Antibody Fv variants against the phosphoryl transfer protein HPr

Target, HPr from Bacillaceae: MKLTVQKPIFADAASQFVNTASKYNATILLKKDHWVVDSKSLLGVLALALQPGQEVDITFEGEGSDAFAQELVDAGLFAK

Starting Fv, with its heavy chain (HC) and light chain (LC) each numbered sequentially: VH: QVQLVQSGAEVKKPGASVKVSCKASGYIFILYFHHWVRQAPGQGLEWMGRIGSDESLLKYAPRLQDRVTMTRDTSTSTVYMELSSLRSEDTAVYYCARGDLERPLAIAYWGQGTTVTVSS VL: DVVMTQSPLSLPVTLGQPASISCKSSQSLLDDEGDNKLNWFQQRPGQSPRRLIYEGSNRASGVPDRFSGSGSGTDFTLKISRVEAEDVGVYYCMQNLVAPYTFGQGTRLEIK

The predicted pose of the binder on its target:
């Protein structure tokens, strides 16, 4: 699924993203351009240096969850 | 051009360990997942696990997770698979494989294979 | 684990005739984006596997157009429109929707 970054994802926003992802048992890939990191890894998420207006692709290995994307949107971190 | 060149054949006794290497070239190594897949003589293919850009993306087949270790060395663009407590049933050709940029978890390219023979 | 079942397991074919291989999964292979995480590989005698088809129906680069994949969900088919001598080998389907990734048993294609 594709989402657009709404806030700089660092510090508290990065921690909130990782904590939200960690509620799910599936592996969640966060992709920006060709760089793929684990959505549950704070260092991985920080390394992408996500800024407002950038697009990311989020992929679940196995069972996907629309709830994850909705939580990120509700937190104001991403938009659909 | 993409190349995956694996280490040479190994003969081991039961209870030993084996470590197979896979040297990558022709692409940006850290952008891809790498897989290990084995094939016992006359049998089908068995996925053993994958390793991604960081350690947290590592996944092993549950059947092997207690005996298999996959690592990588980005400075030499090399992936490794180590299988411990070898049994005769571990006799197989071991393949490394590389994923795809558009479909990160796919298997797109295969190494030449490494024969591991476990015998008394 | 997702069980992948191929049929037939042995497929003798006359040169120039079509061949068809079935692969069935124990659960749907559709992901959240509607893509089938189903792949086909060819293994010629004495060689490593080679990717033929990804996501159910897309031919990999360099694969002749006589190979085609179809199907969705749990039922998939690989077709060879006109079998050539170099098509001899074992064909495997594989799912990569959920780990552990799993293969079908293989279909041995031979020229009769």
């Amino acid at each position: 699924m594709k989402l657009t970054v709404q806030k700089p994802i660092f510090a508290d926003a990065a921690s909130q993203f990782v904590n939200t992802a960690s509620k799910y048992n599936a592996t969640i890939l966060l992709k920006k351009d060709h760089w793929v990191v684990d959505s549950k890894s704070l260092l991985g998420v920080l390394a992408l240096a996500l800024q407002p207006g950038q697009e990311v692709d989020i992929t679940f290995e196995g069972e996907g969850s629309d709830a994850f994307a909705q939580e990120l949107v509700d937190a104001g971190l991403f938009a659909k | 051009q993409v190349q995956l060149v694996q280490s040479g054949a190994e003969v081991k006794k039961p209870g030993a360990s084996v470590k197979v290497s896979c040297k990558a070239s022709g692409y940006i190594f850290i952008l891809y997942f790498h897989h290990w897949v084995r094939q016992a003589p006359g049998q089908g293919l068995e996925w053993m696990g994958r390793i991604g850009s960081d350690e947290s993306l590592l996944k092993y087949a549950p059947r092997l997770q207690d005996r298999v270790t996959m690592t990588r060395d980005t400075s030499t663009s090399t992936v490794y698979m180590e299988l411990s407590s070898l049994r005769s049933e571990d006799t197989a050709v071991y393949y490394c494989a590389r994923g795809d940029l558009e479909r990160p978890l796919a298997i797109a390219y295969w190494g030449q294979g490494t024969t591991v023979t476990v015998s008394s | 684990d997702v069980v992948m079942t191929q049929s037939p397991l042995s497929l003798p074919v006359t040169l120039g005739q079509p061949a068809s291989i079935s692969c069935k999964s124990s659960q749907s292979l559709l992901d959240d984006e509607g893509d089938n995480k189903l792949n086909w590989f060819q293994q010629r005698p004495g060689q490593s596997p080679r990717r033929l088809i990804y996501e159910g129906s897309n031919r990999a680069s360099g694969v002749p157009d006589r190979f085609s994949g179809s199907g969705s969900g749990t039922d998939f088919t690989l077709k060879i429109s006109r079998v050539e001598a170099e098509d001899v080998g074992v064909y495997y389907c594989m799912q990569n929707l959920v780990a552990p990734y799993t293969f079908g048993q293989g279909t041995r294609l031979e020229i009769k």

All structures and binding outcomes here are computed predictions, untested by experiment.

Design 1. Good or bad for binding: LC E33T? Result: Neither, by prediction. In CDR-L1, LC Glu33 hydrogen-bonds to the backbone of target Met1 but lies near the negative charge of target Asp57. Threonine simply rests against Met1, so losing a bond may offset escaping the repulsion. The starting Fv remains the parent, the best design so far.

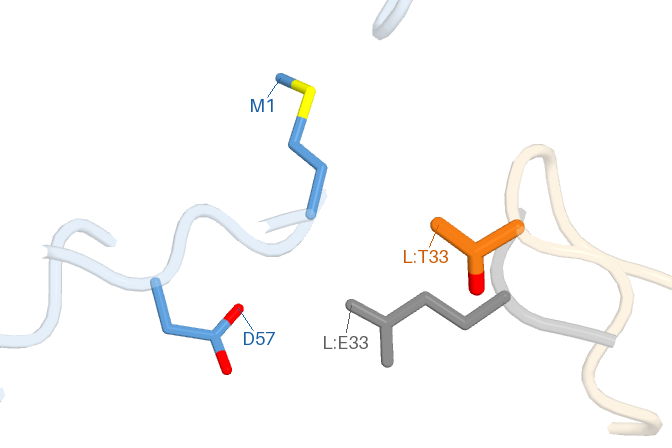
LC E33T near target Met1 and Asp57, with the old side chain gray, the new one orange and target residues blue. Dashes in these pictures mark polar contacts in a single prediction; the text goes by what most predictions agree on, which may be fewer bonds.

Design 2. After HC L57R, does the Fv bind more or less avidly? Result: Far less avidly, the prediction says. HC Leu57, in CDR-H2, lies against target strand residues Leu29, Val37 and Asp38. A long, charged arginine probably suits this largely nonpolar patch poorly, though the variant cannot be placed reliably on the target.

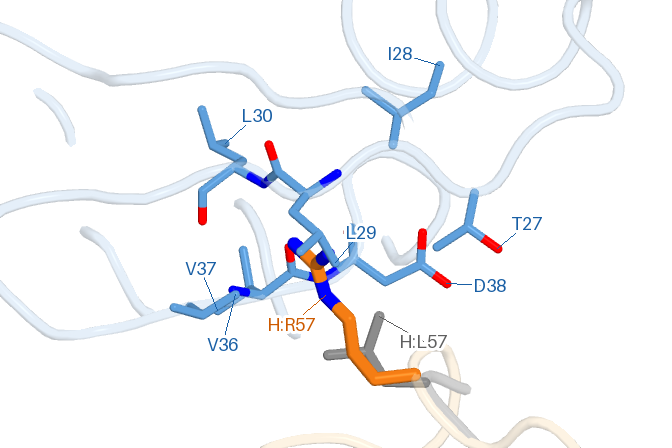
HC L57R laid onto the parent's pose, with target Leu29, Val37 and Asp38.

Design 3. Is the HC R50N/L105I variant a stronger binder than the parent? Result: No, it is predicted to be much weaker. In the parent, HC Arg50 of CDR-H2 forms a salt bridge with target Glu61, while HC Leu105 of CDR-H3 touches target Leu29 and Glu61. Asparagine removes a charge and isoleucine alters a shape, but the new binding geometry is uncertain, and neither change can be blamed alone.

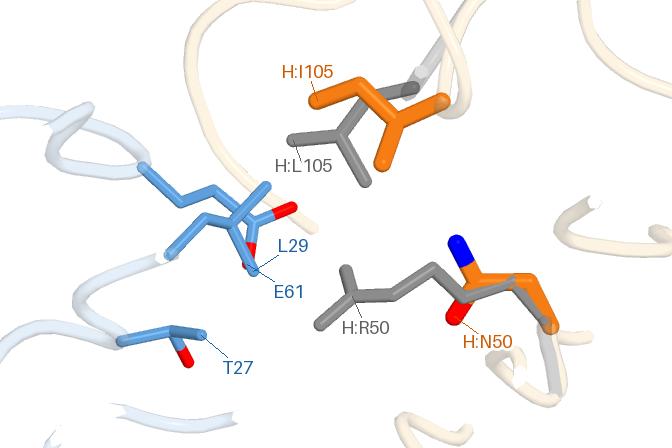
HC R50N/L105I laid onto the parent's pose, with target Thr27, Leu29 and Glu61.

Design 4. How does HC L57I/L101F bind compared with the parent? Result: Far more weakly, as modelled. Besides replacing HC Leu57, it alters HC Leu101 in CDR-H3, which leans on target His34 and hydrogen-bonds through its backbone to target Lys31. Both replacements are hydrophobic, which suggests a problem of shape, but no dependable structure shows where.

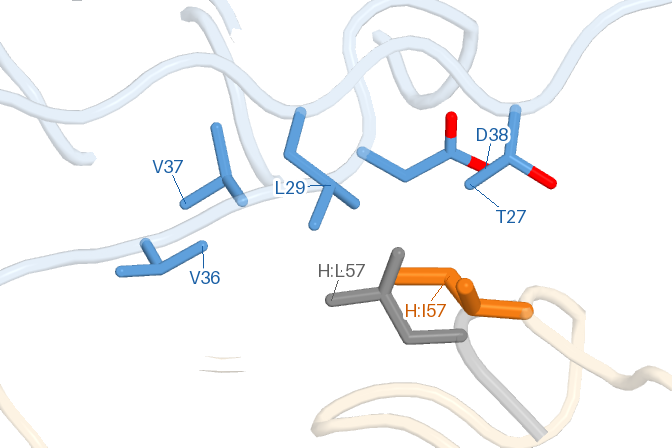
HC L57I with target Leu29, Val37 and Asp38.

Design 5. Might HC L31F/S53Y make this a weaker binder? Result: Not weaker, just about equivalent in the prediction. In CDR-H1, HC Phe31 covers target His34 and Trp35 as leucine does. In CDR-H2, HC Tyr53 exchanges serine's hydrogen bond to the backbone of target Val36 for contact with Trp35. A backbone bond between LC Leu97 and target Gly62 also disappears. Aromatic packing may balance these losses, and neither change is kept.

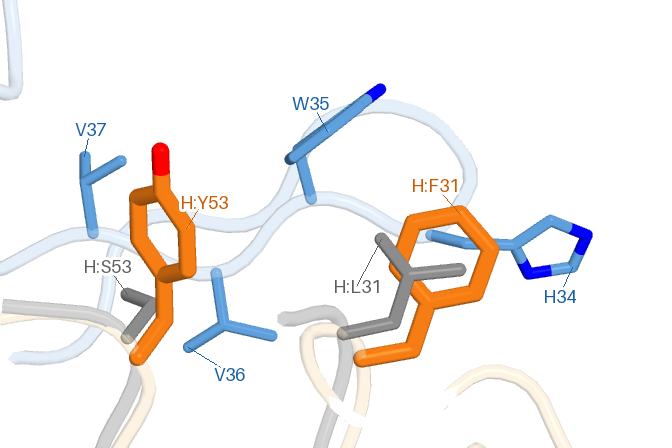
HC L31F/S53Y with target His34, Trp35, Val36 and Val37.

Design 6. Good or bad for binding: HC L101S? Result: Neither; computed binding is about level. Serine gives up leucine's contact with target His34 but keeps the backbone hydrogen bond to target Lys31. The leucine side chain therefore seems dispensable, although nearby packing also shifts, with HC Pro104 moving from target Val36 to Leu29. The parent stays.

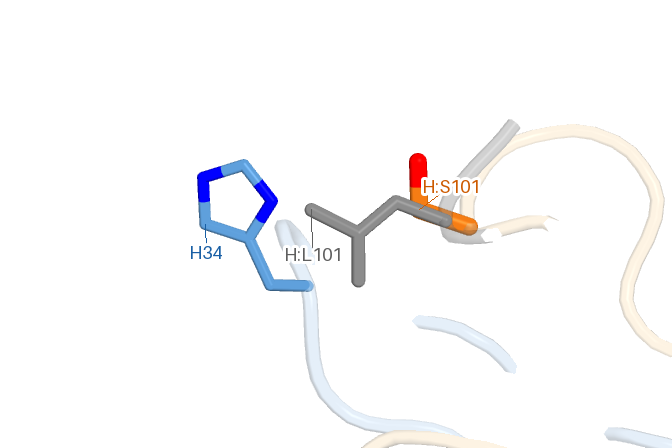
HC L101S beside target His34.

Design 7. After HC L31T/R50Y, is binding more or less avid? Result: Much less avid, by prediction. Threonine offers target His34 and Trp35 less nonpolar surface than leucine, and tyrosine cannot reproduce arginine's salt bridge to target Glu61. Either could matter, and the model finds no trustworthy arrangement of this complex.

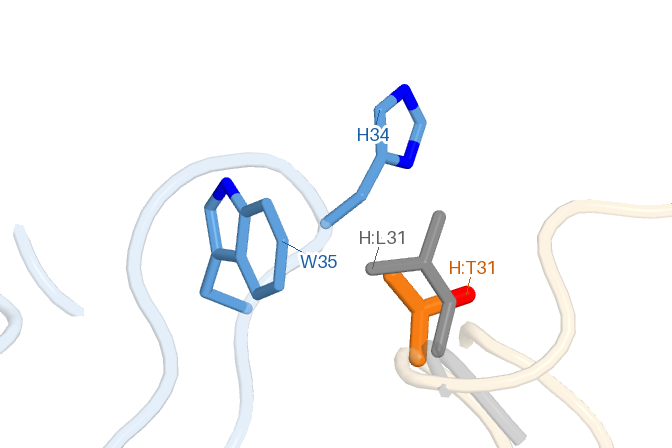
HC L31T beside target His34 and Trp35.

Design 8. Is HC D54Q a stronger binder than the parent? Result: Yes, it is predicted to be stronger. HC Asp54, in CDR-H2, only grazes target Asp38 and Ser41. Glutamine lies against target Val37 and hydrogen-bonds to Ser41 and the backbone of Asp38. Its longer reach and neutral amide probably suit a site beside an acidic residue. Some neighbouring contacts rearrange, including the loss of HC Leu57's contact with Val37. This design becomes the parent.

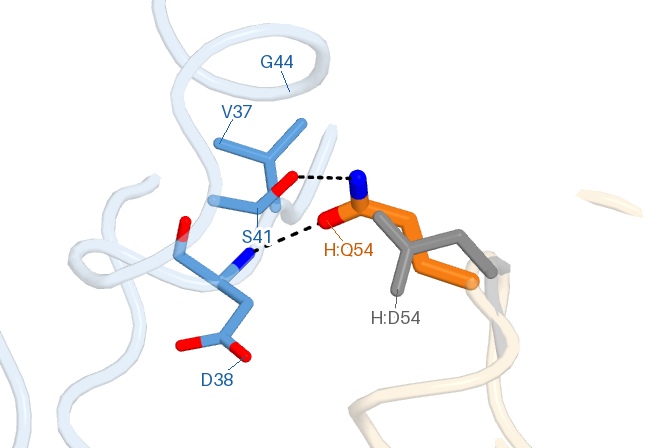
HC D54Q with target Val37, Asp38, Ser41 and Gly44.

Design 9. How does HC Q54L bind compared with the new parent? Result: More weakly, as computed. Leucine cannot make glutamine's side-chain hydrogen bonds and merely brushes target Val37, Asp38, Ser41 and Gly44. This supports the idea that the amide matters here, and HC Gln54 stays.

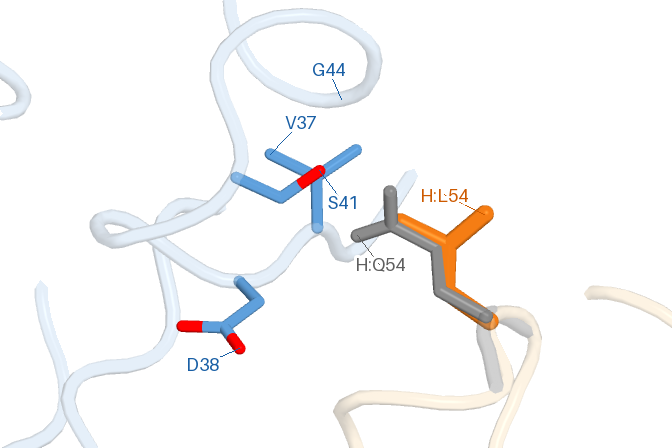
HC Q54L with target Val37, Asp38, Ser41 and Gly44.

Design 10. Might HC F33Y/LC L97M weaken binding? Result: Yes, and the predicted loss is large. In the parent, HC Phe33 of CDR-H1 sits against target Leu29, while LC Leu97 of CDR-L3 scarcely reaches target Glu61. An added hydroxyl might fit badly beside Leu29, but the variant's placement is unresolved and the methionine could also be responsible.

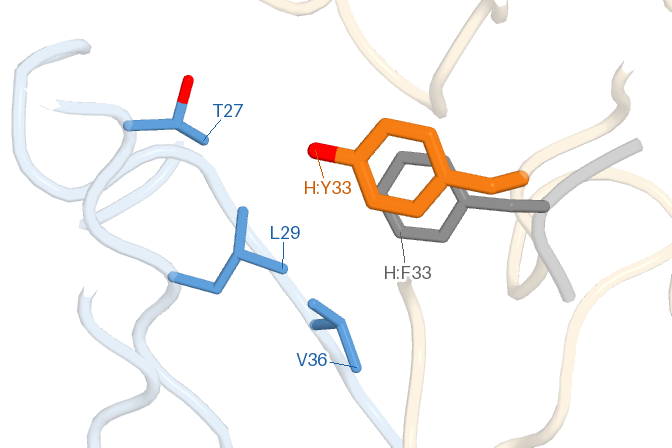
HC F33Y with target Thr27, Leu29 and Val36.

Design 11. Good or bad for binding: HC L31F/L101E? Result: Good, according to the prediction. HC Phe31 retains the packing against target His34 and Trp35. HC Glu101 keeps the backbone bond to target Lys31 and replaces leucine's nonpolar contact with His34 by a hydrogen bond. Elsewhere, LC Glu33 is no longer close to target Asp57. An aromatic partner for Trp35 and a polar one for His34 may both help, but neither change is tested alone. Both join HC Gln54 in the new parent.

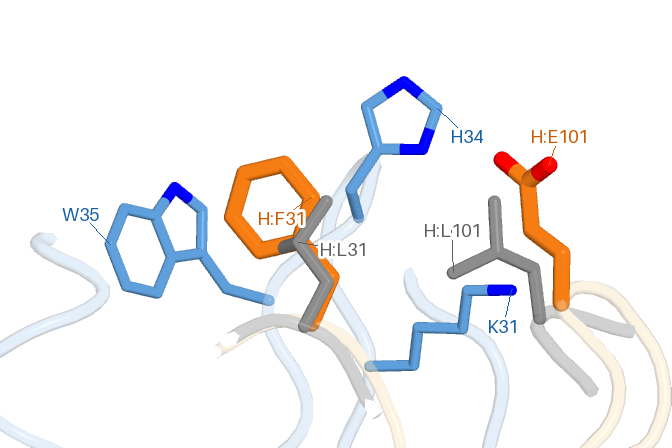
HC L31F/L101E with target Lys31, His34 and Trp35.

Design 12. After HC K59Y/LC E33W, does the Fv bind more or less avidly? Result: Apparently neither; modelled binding looks unchanged. In this parent, HC Lys59 of CDR-H2 forms a salt bridge with target Glu61, whereas tyrosine finds no lasting contact. LC Trp33 loses glutamate's bond to the backbone of target Met1 but spreads over target Met1, Ile58, Phe60 and Ser65. Broader packing may compensate for the lost polar contacts. Neither change is carried forward.

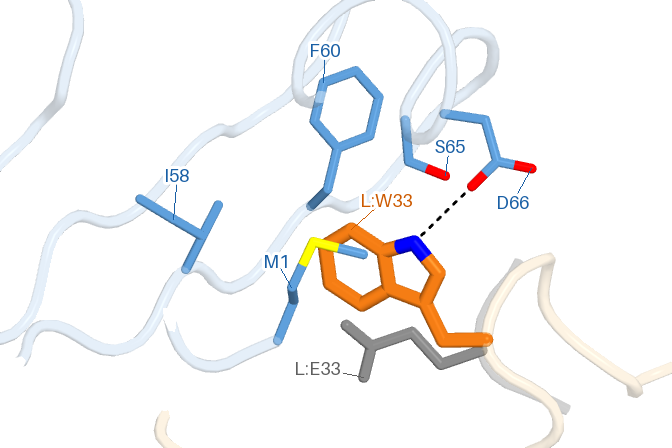
LC E33W with target Met1, Ile58, Phe60 and Ser65.

Design 13. Is HC F33L a stronger binder than the parent? Result: No, it is predicted to be roughly equivalent. Where phenylalanine presses on target Leu29, the smaller leucine only skims Leu29 and Val36. Gains elsewhere may make up for this: HC Pro104 meets target Val36, HC Leu105 meets target Thr59, and LC Leu97 regains its backbone bond to target Gly62. The parent stands.

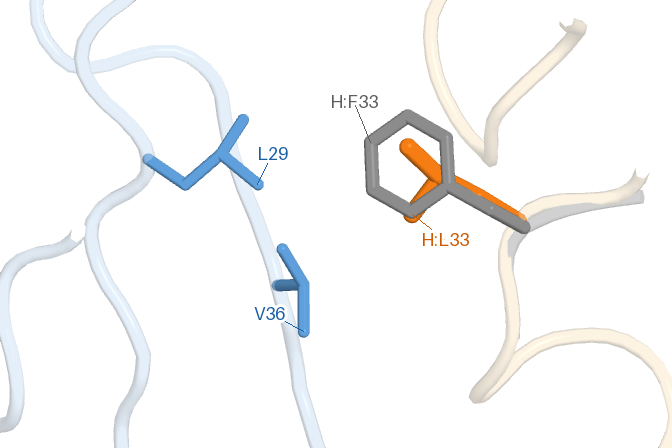
HC F33L with target Leu29 and Val36.

Design 14. How does HC R50S/K59R bind compared with the parent? Result: About as well, in the model. HC Ser50 loses arginine's salt bridge to target Glu61, while HC Arg59 maintains the one lysine makes. LC Asp32 also loses a hydrogen bond to target Ser65. HC Arg50 is thus replaceable here, perhaps because Arg59 satisfies Glu61. Designs 3 and 7 lack that arginine, but they also differ in parent and accompanying changes. The parent is retained.

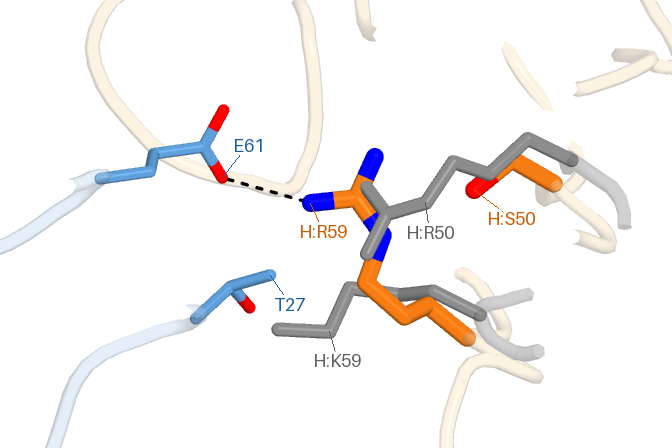
HC R50S/K59R with target Thr27 and Glu61.

Design 15. Might HC F33R make this a weaker binder? Result: Yes, weaker by prediction. Arginine contacts target Val36 in place of phenylalanine's partner, target Leu29. HC Pro104 and Leu105 gain contact with target Thr59, but putting a charge beside nonpolar residues probably costs more than that returns. The change is dropped.

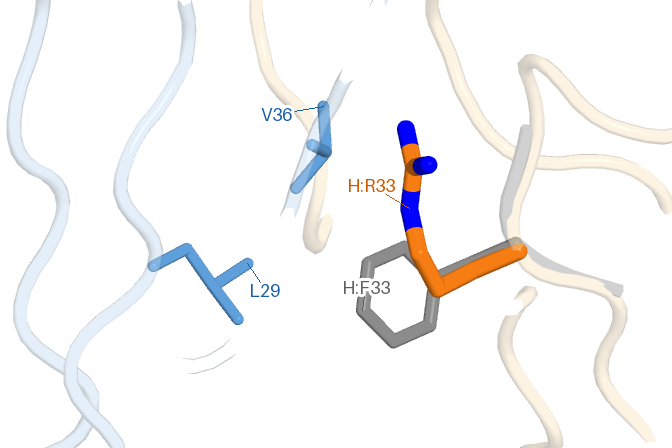
HC F33R with target Leu29 and Val36.

The best overall is design 11, which carries HC L31F/D54Q/L101E. It is predicted to bind far better than the starting Fv, with moderate confidence in the modelled interface.

Final sequence: VH: QVQLVQSGAEVKKPGASVKVSCKASGYIFIFYFHHWVRQAPGQGLEWMGRIGSQESLLKYAPRLQDRVTMTRDTSTSTVYMELSSLRSEDTAVYYCARGDEERPLAIAYWGQGTTVTVSS VL: DVVMTQSPLSLPVTLGQPASISCKSSQSLLDDEGDNKLNWFQQRPGQSPRRLIYEGSNRASGVPDRFSGSGSGTDFTLKISRVEAEDVGVYYCMQNLVAPYTFGQGTRLEIK

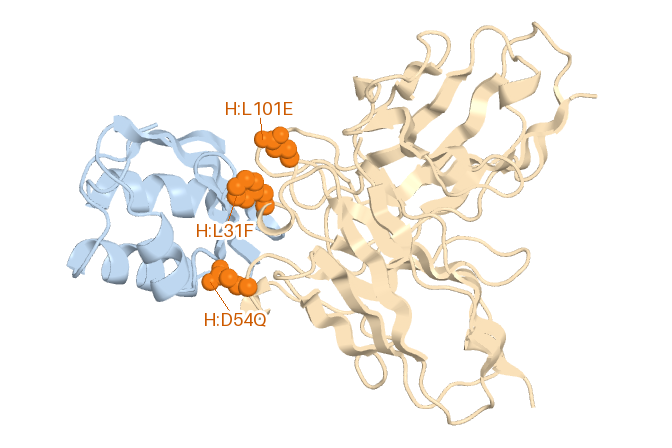
The whole final complex, with the target pale blue, the Fv pale orange and the side chains of HC L31F/D54Q/L101E as orange spheres.

So what does this target want from a binder? The predictions favor an amide at HC 54 that reaches target Ser41 and the Asp38 backbone. Around target His34 and Trp35, they favor HC Phe31 together with HC Glu101. Target Leu29 is best met by nonpolar side chains: leucine at HC 57 and 105, and phenylalanine or leucine at HC 33. Target Glu61 appears to want a positive partner, supplied by HC Arg50 with Lys59 or by HC Arg59. LC 33 tolerates varied side chains.

The predictions argue against arginine at HC 33 or 57, and against aspartate or leucine at HC 54. They also disfavor HC R50N/L105I, HC L57I/L101F, HC L31T/R50Y and HC F33Y/LC L97M, each judged only as a pair.